# Designing a nanobody against a Pseudoalteromonas methyltransferase domain

The target is a methyltransferase type 12 domain-containing protein from Pseudoalteromonas.

Target sequence: MAAQYYENNALKLAKIYQSHCFESLHANWLAYLEPYLTIKGMSFLDIGAGAGRDAKFIVENVEQAQVVAVEPVSSLNRLGQAYTRDLPINWYRDELPCLYEVKKHCEQFDVILVSSVFNYLDTHACVQALLTIRSLLKPKGLLIVKLRHCVDKEELSKRGLTNVDAGEFTARAKEADLVCEKVTALEDDAQGRVHTKWQTLLFTPI

Starting nanobody, numbered sequentially along the chain: QVQLVESGGGLVQAGGSLRLSCAASGSISSKGVRGWYRQAPGKQRELVAAILFRDTIHYADSVKGRFTLSRDNAKNTVYLQMNSLKPEDTAVYYCNVVENKRYWGQGTQVTVSS

Structure prediction before any mutation:
């Protein structure tokens, strides 16, 4: 359902995603990430990597970064791999809540980024995803979650999205031993969609 | 609004010590990210040390074991104790606080003579 929309529109979406600068798109919370980006050899997991914009930035800006990118939509995954083809990024076709391929091939990560993925999960899958993520975070790791908020019911239905309340999400994360450190204000959509806002939450493991 | 006041820079002989202070004025939380960066002439600004979430402290490899980052929450002050200083530590040192946005100090010069 959700995957079909993205498969049908992958090339268009990839161009849109790749057209936005990482720094401007993430300006509200990037400063919290920057010290991690200065550390040599840090490991990053990008869940919902899309067409590779964020993964590309990380591998190009972090010395000897170990970057794993996960995207379940086959055509976006292929476009992201092509976009990053000469860069040392490990791509998997994998998804929350379970991350079977990541668990099989990887250990824990210093930073996990989850962009617009929790909006596709029901409550049960959300709890399972948080437990999976917790198991993949190093003790001093950082979890970054970007949530979509949309008031347009047709847009939500078209993409297979459900709005996620930040307070409820934070409470569920705490039960998985993830402590909320920062909740950003709602941000305007970079594509100019007036009914869509974004919010980023930062967590650390206990 | 946050304002940062740096102090403690100066001239010191190689092998010596300096303690930098960064006092923050305004409303800041104990959960912010804060630290020190430095910039030598003709080089890019680089991270020296940072207090991350949960009081995790990270040091650049070039200063690890010689510099110690600490803070006093009651005074809203972050300290960088710099021991065993080397001429290559010569730079302008900048305090940095992240509290909803990034704040920088004006910089304090550290010069290490041989």
């Amino acid at each position: 359902m959700a995957a079909q929309y993205y498969e049908n529109n992958a090339l268009k979406l990839a161009k849109i995603y790749q057209s936005h600068c990482f720094e401007s798109l993430h300006a509200n919370w990037l400063a919290y990430l920057e010290p991690y980006l200065t550390i040599k050899g840090m490991s990053f997991l990008d869940i919902g990597a899309g067409a590779g914009r964020d993964a590309k930035f990380i591998v190009e800006n972090v010395e000897q970064a170990q970057v794993v990118a996960v995207e379940p939509v086959s055509s976006l995954n292929r476009l992201g791999q092509a976009y990053t083809r000469d860069l040392p990024i490990n791509w998997y076709r994998d998804e929350l809540p379970c991350l079977y391929e990541v668990k099989k091939h990887c250990e824990q990560f210093d930073v996990i980024l989850v962009s617009s993925v929790f909006n596709y999960l029901d409550t049960h899958a959300c709890v399972q995803a948080l437990l999976t993520i917790r198991s993949l975070l190093k003790p001093k790791g950082l979890l970054i979650v970007k949530l979509r908020h949309c008031v347009d019911k047709e847009e939500l239905s078209k993409r297979g999205l459900t709005n996620v309340d930040a307070g409820e999400f934070t409470a569920r994360a705490k039960e998985a031993d993830l402590v909320c450190e920062k909740v950003t204000a709602l941000e305007d959509d970079a594509q100019g969609r007036v009914h869509t806002k974004w919010q980023t939450l930062l967590f650390t493991p206990i | 609004q946050v304002q940062l006041v740096e102090s403690g820079g100066g001239l010191v002989q190689a092998g010596g010590s300096l303690r930098l202070s960064c006092a923050a004025s305004g409303s800041i939380s104990s959960k912010g990210v804060r630290g020190w960066y430095r910039q030598a002439p003709g080089k890019q600004r680089e991270l020296v040390a940072a207090i991350l979430f949960r009081d995790t402290i990270h040091y650049a490899d070039s200063v690890k074991g010689r510099f110690t980052l600490s803070r006093d929450n009651a005074k809203n002050t972050v300290y960088l104790q710099m021991n065993s200083l080397k001429p290559e530590d010569t730079a302008v040192y900048y305090c940095n606080v992240v509290e909803n946005k990034r704040y920088w100090g004006q910089g304090t010069q550290v010069t290490v003579s041989s």

All structures and outcomes here come from computational predictions of the binding interface, not from measurements.

## The CDR3 and CDR2 loops

The first candidate changes binder Arg102 to Ile. This CDR3 arginine rests against target Ala31 and forms a salt bridge with Glu34. Does the replacement leave the target more firmly bound than the starting design does?

Prediction: No, far less firmly. The model finds no reliable binding arrangement. A branched hydrophobe may sit poorly beside the acidic Glu34, so the lost salt bridge need not be the cause.

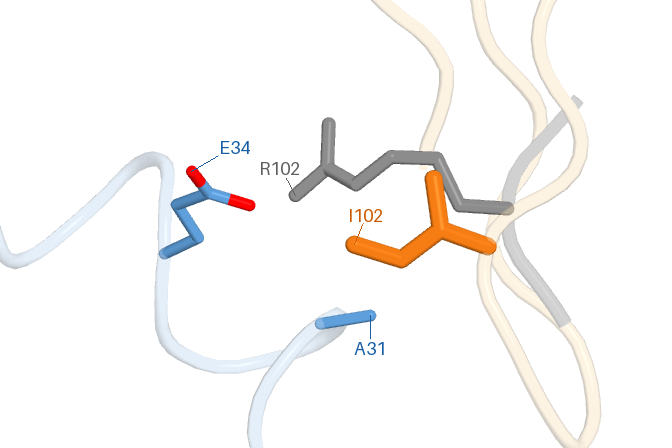
Arg102 to Ile beside target Ala31 and Glu34, with the old side chain gray, the new one orange and target residues blue. These views use one predicted model apiece and draw its polar contacts as dashes; only those that persist from model to model count as bonds in the text.

Next come three CDR2 replacements: Leu52 to Glu, Phe53 to Leu and Arg54 to Phe. Leu52 touches target Pro35 and Tyr36, while Phe53 nestles among Tyr32, Leu142, Glu181, Leu202 and Thr204. Arg54 meets Thr204 and hydrogen-bonds to the Pro205 backbone. Does this trio weaken the interaction?

Prediction: Yes, severely, and no convincing complex emerges. Placing a charge against a proline and an aromatic ring could be costly, but no single replacement can be blamed.

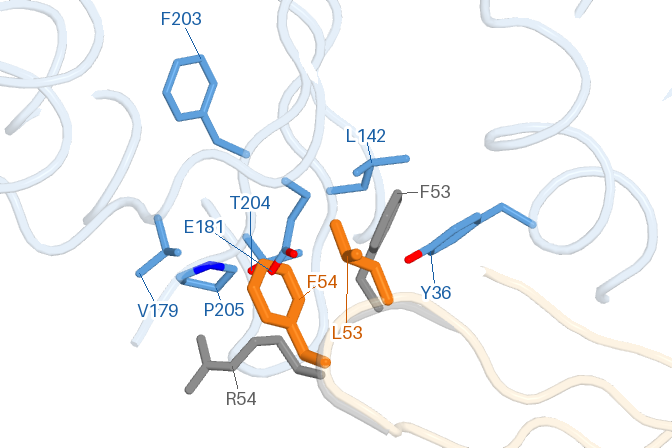
Phe53 to Leu and Arg54 to Phe, overlaid on the earlier pose, near target Tyr36, Leu142, Glu181 and Thr204.

Binder Asn100 hydrogen-bonds to target Tyr32 through its backbone, and also to Lys182. Is Asn100 to Leu expected to strengthen or weaken binding?

Prediction: Weaken it, with the binder's placement now uncertain. Leucine is similar in size but lacks the polar amide, which probably suits the neighboring lysine.

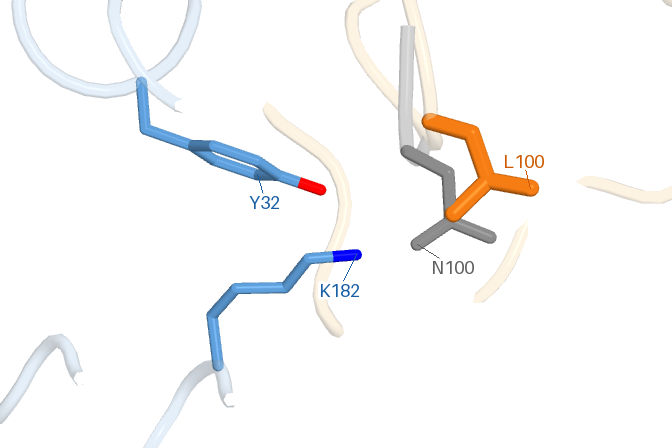
Asn100 to Leu beside target Tyr32 and Lys182.

Binder Phe53 to Tyr adds a hydroxyl to the ring lying among target Tyr32, Leu142 and Leu202. Would that be a gain or a loss?

Prediction: A large loss, leaving no dependable pose. This largely nonpolar pocket may have neither room nor a hydrogen-bonding partner for the hydroxyl.

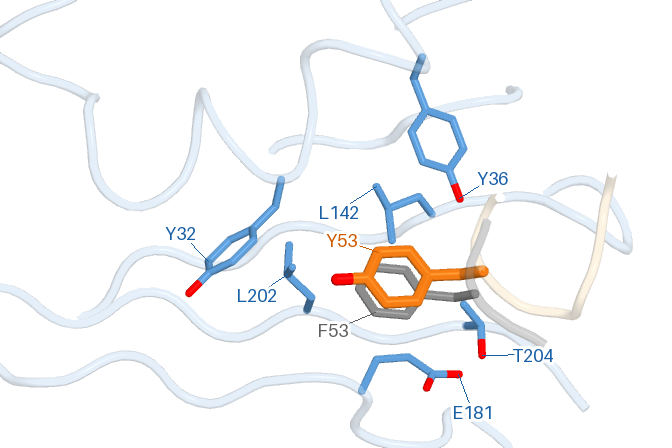
Phe53 to Tyr among target Tyr32, Tyr36, Leu142 and Leu202.

Another candidate combines Leu52 to Tyr, Phe53 to Leu and Glu99 to Leu. The first two positions cover the target's Pro35 patch and the adjacent pocket, while Glu99 only grazes Tyr32. Is the set positive, negative or null for affinity?

Prediction: Strongly negative, most likely. The model cannot settle on a pose. Tyrosine might crowd Pro35 and Tyr36, though the individual effects cannot be separated.

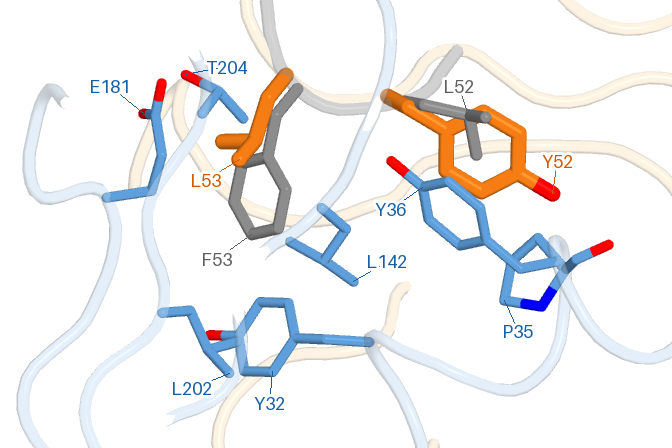
Phe53 to Leu and Leu52 to Tyr, overlaid on the earlier pose, near target Tyr32, Pro35, Tyr36 and Leu202.

## CDR1 and CDR2 across the helical face

Binder Val33, in CDR1, only brushes target Tyr32 and Pro35, while Arg54 reaches Thr204 and Pro205. In which direction do Val33 to Ile and Arg54 to Gly together shift affinity?

Prediction: Upward, and this pair becomes the working design. Ile33 settles against target Tyr32, Gly54 just skims Glu181, and the Phe53 backbone gains a hydrogen bond to Tyr36. Isoleucine may fill a gap while glycine lets CDR2 relax, but either could account for the gain.

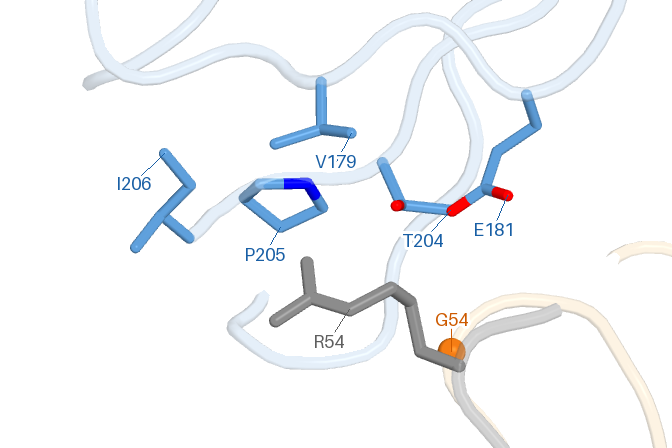
Arg54 to Gly near target Glu181, Thr204 and Pro205.

Binder Leu52 still lies across target Pro35 and Tyr36. Does Leu52 to Ile hold the target more firmly than the working design does?

Prediction: No, less firmly. Ile52 keeps Tyr36 but loses Pro35. Binder Phe53 also lets go of Tyr36, and Asn100 loses its bond to Lys182. New contacts, including a salt bridge from binder Lys31 to target Glu181, do not compensate. Branching closer to the backbone probably changes how the loop sits.

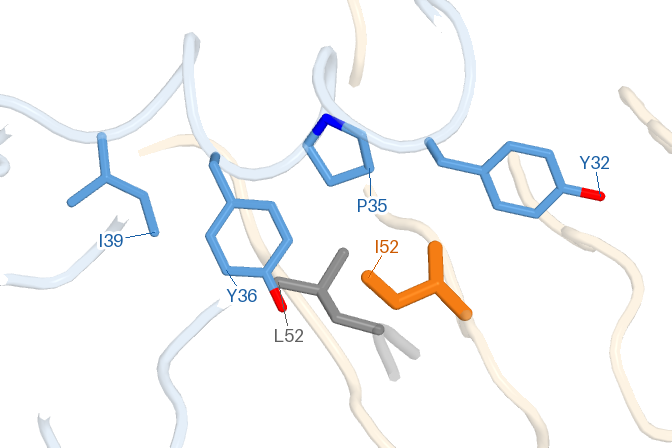
Leu52 to Ile beside target Tyr32, Pro35, Tyr36 and Ile39.

Binder Phe53 now fills its pocket and engages target Tyr36, with Gly54 close to Glu181. Does combining Phe53 to Tyr with Gly54 to Arg weaken the interaction?

Prediction: Yes, greatly, and the pose becomes unreliable. This fits the earlier tyrosine result, although restoring the arginine may contribute too.

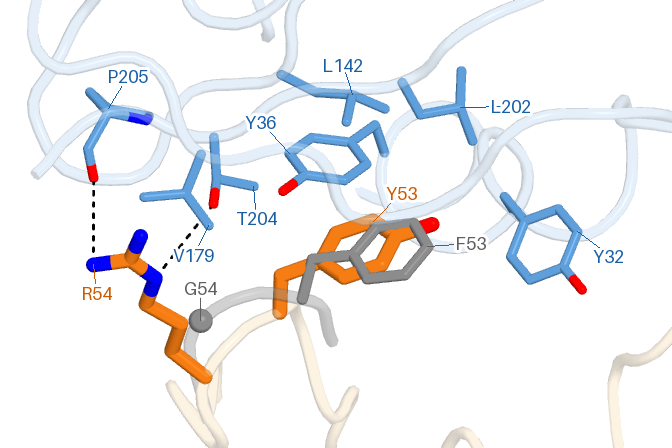
Phe53 to Tyr and Gly54 to Arg near target Tyr32, Tyr36, Leu202 and Thr204.

Binder His58 leans on target Ile39. Is His58 to Lys expected to strengthen or weaken binding?

Prediction: Weaken it. Lys58 still reaches Ile39, but binder Phe53 loses both its packing and its hydrogen bond with Tyr36. A flexible, charged chain may brace CDR2 against this hydrophobic spot less well than a ring.

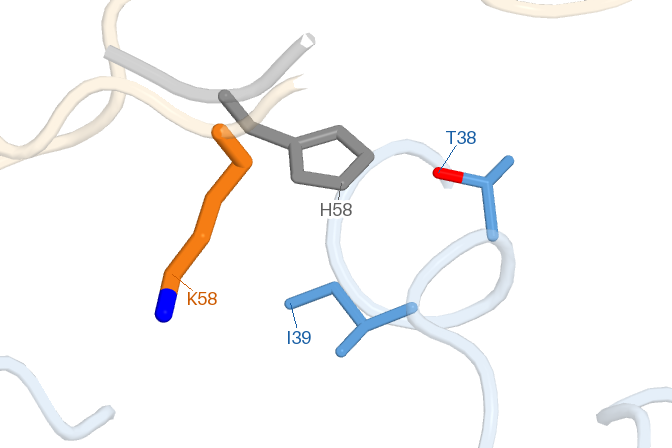
His58 to Lys beside target Thr38 and Ile39.

Binder Phe53 contacts target Tyr32, Tyr36, Leu142, Glu181, Leu202 and Thr204. Would Phe53 to Leu, on its own, be a gain or a loss?

Prediction: A gain, and Leu53 joins the working design. Its side chain touches only Tyr32, Glu181 and Leu202. Binder Ile33 picks up Pro35, while framework Leu47 leaves Thr38. A smaller hydrophobe may seat more comfortably despite touching less. Both earlier candidates containing Leu53 carried other changes and lacked Ile33 and Gly54, so they said little about leucine itself.

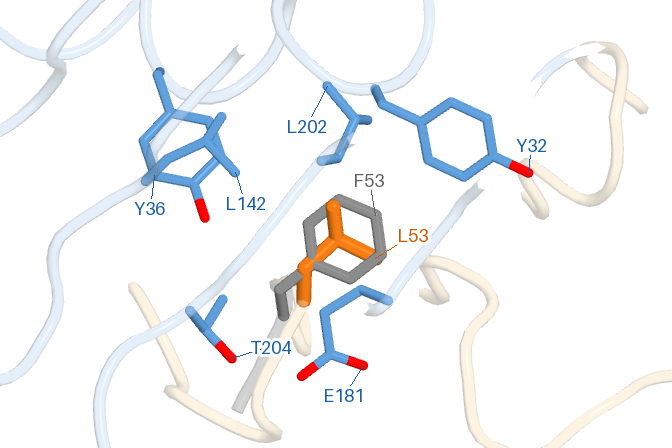
Phe53 to Leu among target Tyr32, Leu142, Glu181 and Leu202.

Binder Thr56 rests against Lys140 in a target loop. Is Thr56 to Asn positive, negative or null for affinity?

Prediction: Positive, most likely, so Asn56 is carried forward. It touches the same lysine with no new hydrogen bond, and the contacts do not explain the improvement.

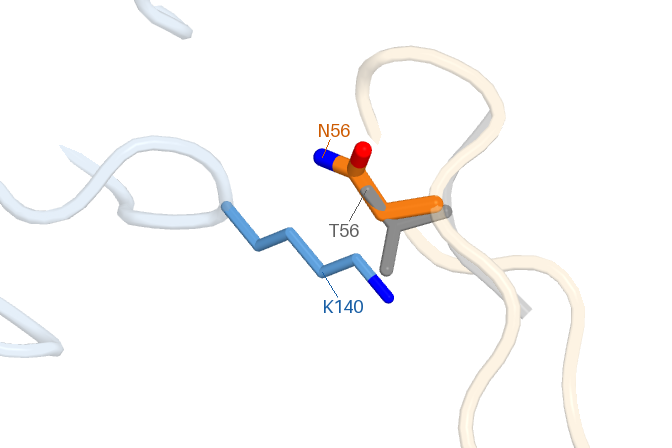
Thr56 to Asn beside target Lys140.

## The rim and center of the interface

In the working design, binder Arg102 retains its salt bridge to target Glu34. Which way does Arg102 to Ser move affinity?

Prediction: Neither way, and the working design stays as it is. Ser102 only grazes Ala31, while binder Leu47 gains contact with Ile39. The salt bridge appears dispensable here. The earlier isoleucine result may therefore reflect that side chain's shape or greasiness, though it arose in a different background.

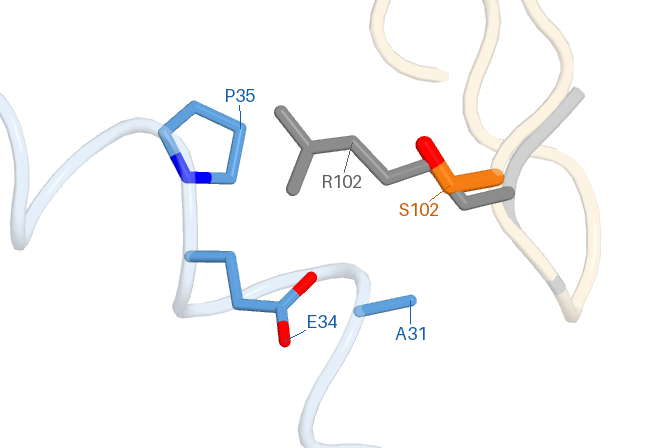
Arg102 to Ser near target Ala31, Glu34 and Pro35.

The next candidate combines Ile33 to Val, Leu53 to Ile and Val98 to Ile. All three binder positions touch target Tyr32. Ile33 also meets Pro35 and Val98 meets Ala31, while Leu53 sits in its pocket, here with a backbone hydrogen bond to Tyr36. Is the target held more firmly?

Prediction: No, much less firmly. Val33 retreats to glancing contact, Ile53 keeps the packing partners but lacks the hydrogen bond, and Ile98 additionally reaches Pro35. The surface around Tyr32 seems sensitive to exact shape, though the responsible replacement is unclear.

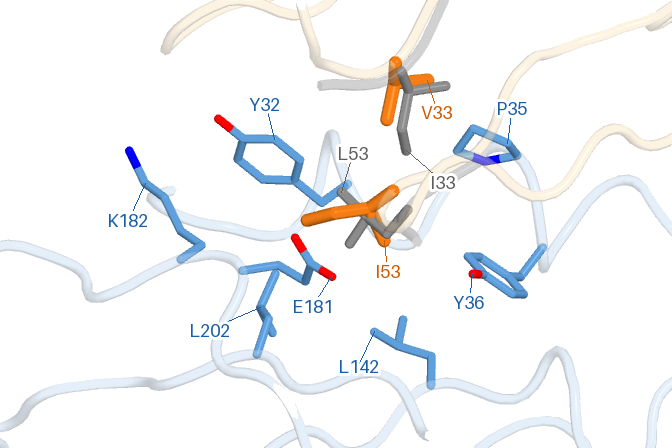
Leu53 to Ile and Ile33 to Val around target Tyr32, Pro35, Tyr36 and Leu202.

Binder His58 remains against target Ile39. Does His58 to Tyr weaken the interaction?

Prediction: No, it is essentially unaffected, and the working design keeps histidine. Tyr58 also lies on Ile39, suggesting that either ring can cover it.

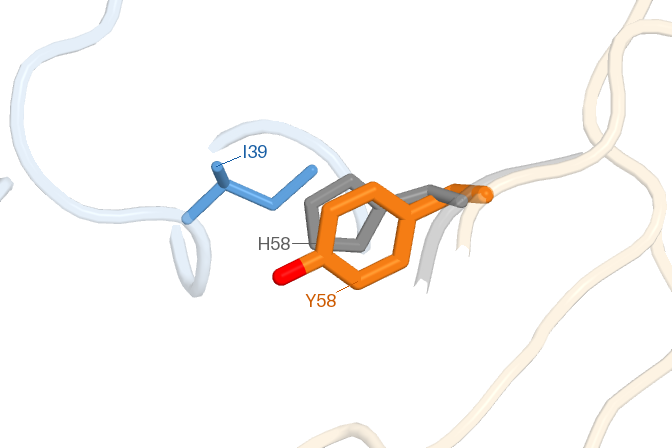
His58 to Tyr beside target Ile39.

Binder Lys31, in CDR1, has no consistent partner on the target. Is Lys31 to Asn expected to strengthen or weaken binding?

Prediction: Neither; binding stays about the same, and the replacement is set aside. Asn31 touches target Glu181, but that contact alone seems to add little.

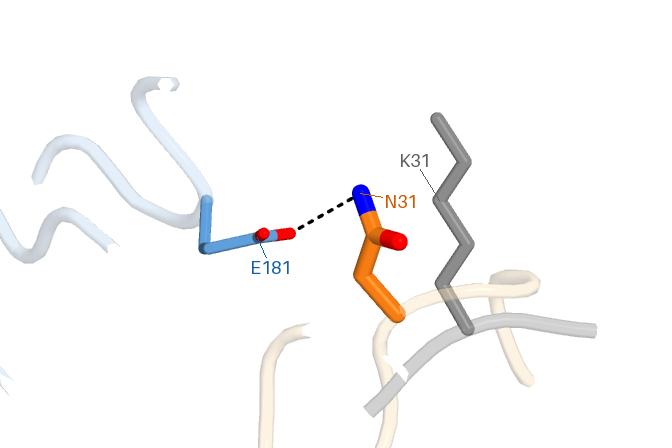
Lys31 to Asn beside target Glu181.

Now Lys31 to Asn, His58 to Tyr and Arg102 to Ser are made together. Beforehand, binder Lys31 has no steady partner, His58 covers target Ile39 and Arg102 pairs with Glu34. Would the combination be a gain or a loss?

Prediction: A gain, and all three are kept. Asn31 now hydrogen-bonds to the backbone of target Glu181, Tyr58 stays on Ile39, and Ser102 skims Ala31. Binder Leu47 contacts both Pro35 and Ile39. Each replacement was neutral alone, so small effects may add up or allow a slightly different seating.

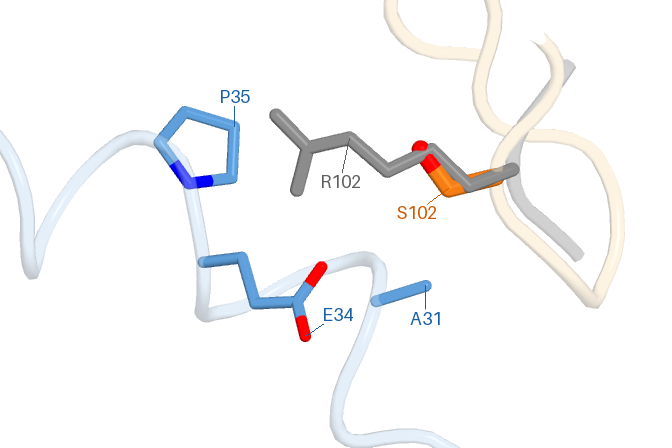
Arg102 to Ser, one of the combined replacements, near target Ala31, Glu34 and Pro35.

## What this target wants from a binder

That last candidate is the best overall, with a confidently modelled interface and far better predicted binding than the start. It carries Asn31, Ile33, Leu53, Gly54, Asn56, Tyr58 and Ser102.

Final sequence: QVQLVESGGGLVQAGGSLRLSCAASGSISSNGIRGWYRQAPGKQRELVAAILLGDNIYYADSVKGRFTLSRDNAKNTVYLQMNSLKPEDTAVYYCNVVENKSYWGQGTQVTVSS

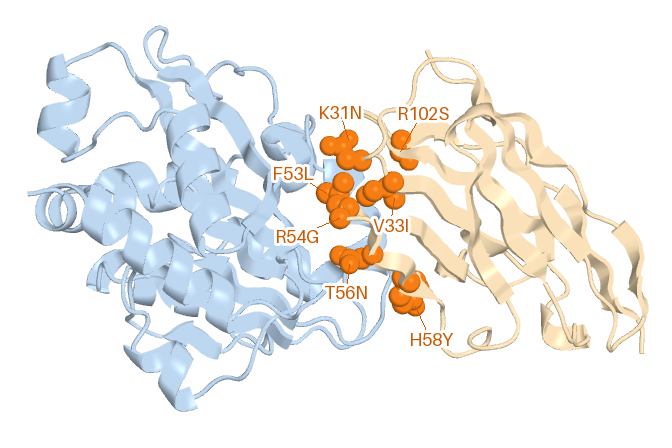
The final complex, with the target pale blue, the binder pale orange and side chains that differ from the start as orange spheres.

The predictions favor well-fitted hydrophobic side chains over the target's helical Ala31, Tyr32, Pro35 and Tyr36, supplied by binder Ile33, Leu52 and Val98, with Leu47 bridging Pro35 and Ile39. At binder position 53, they favor leucine reaching toward target Tyr32, Glu181 and Leu202. Glycine follows at 54, although its benefit appears only together with Ile33.

Around that center, they favor asparagines at binder positions 31, 56 and 100, facing the target's Glu181 backbone, Lys140 and Lys182 respectively. A ring at 58 suits target Ile39, and a small polar residue at 102 can stand in for the salt bridge.

The predictions disfavor tyrosine at binder position 53, isoleucine at 52 or 102, lysine at 58 and leucine at 100. On this surface, they favor a precise fit over extra bulk or extra contacts.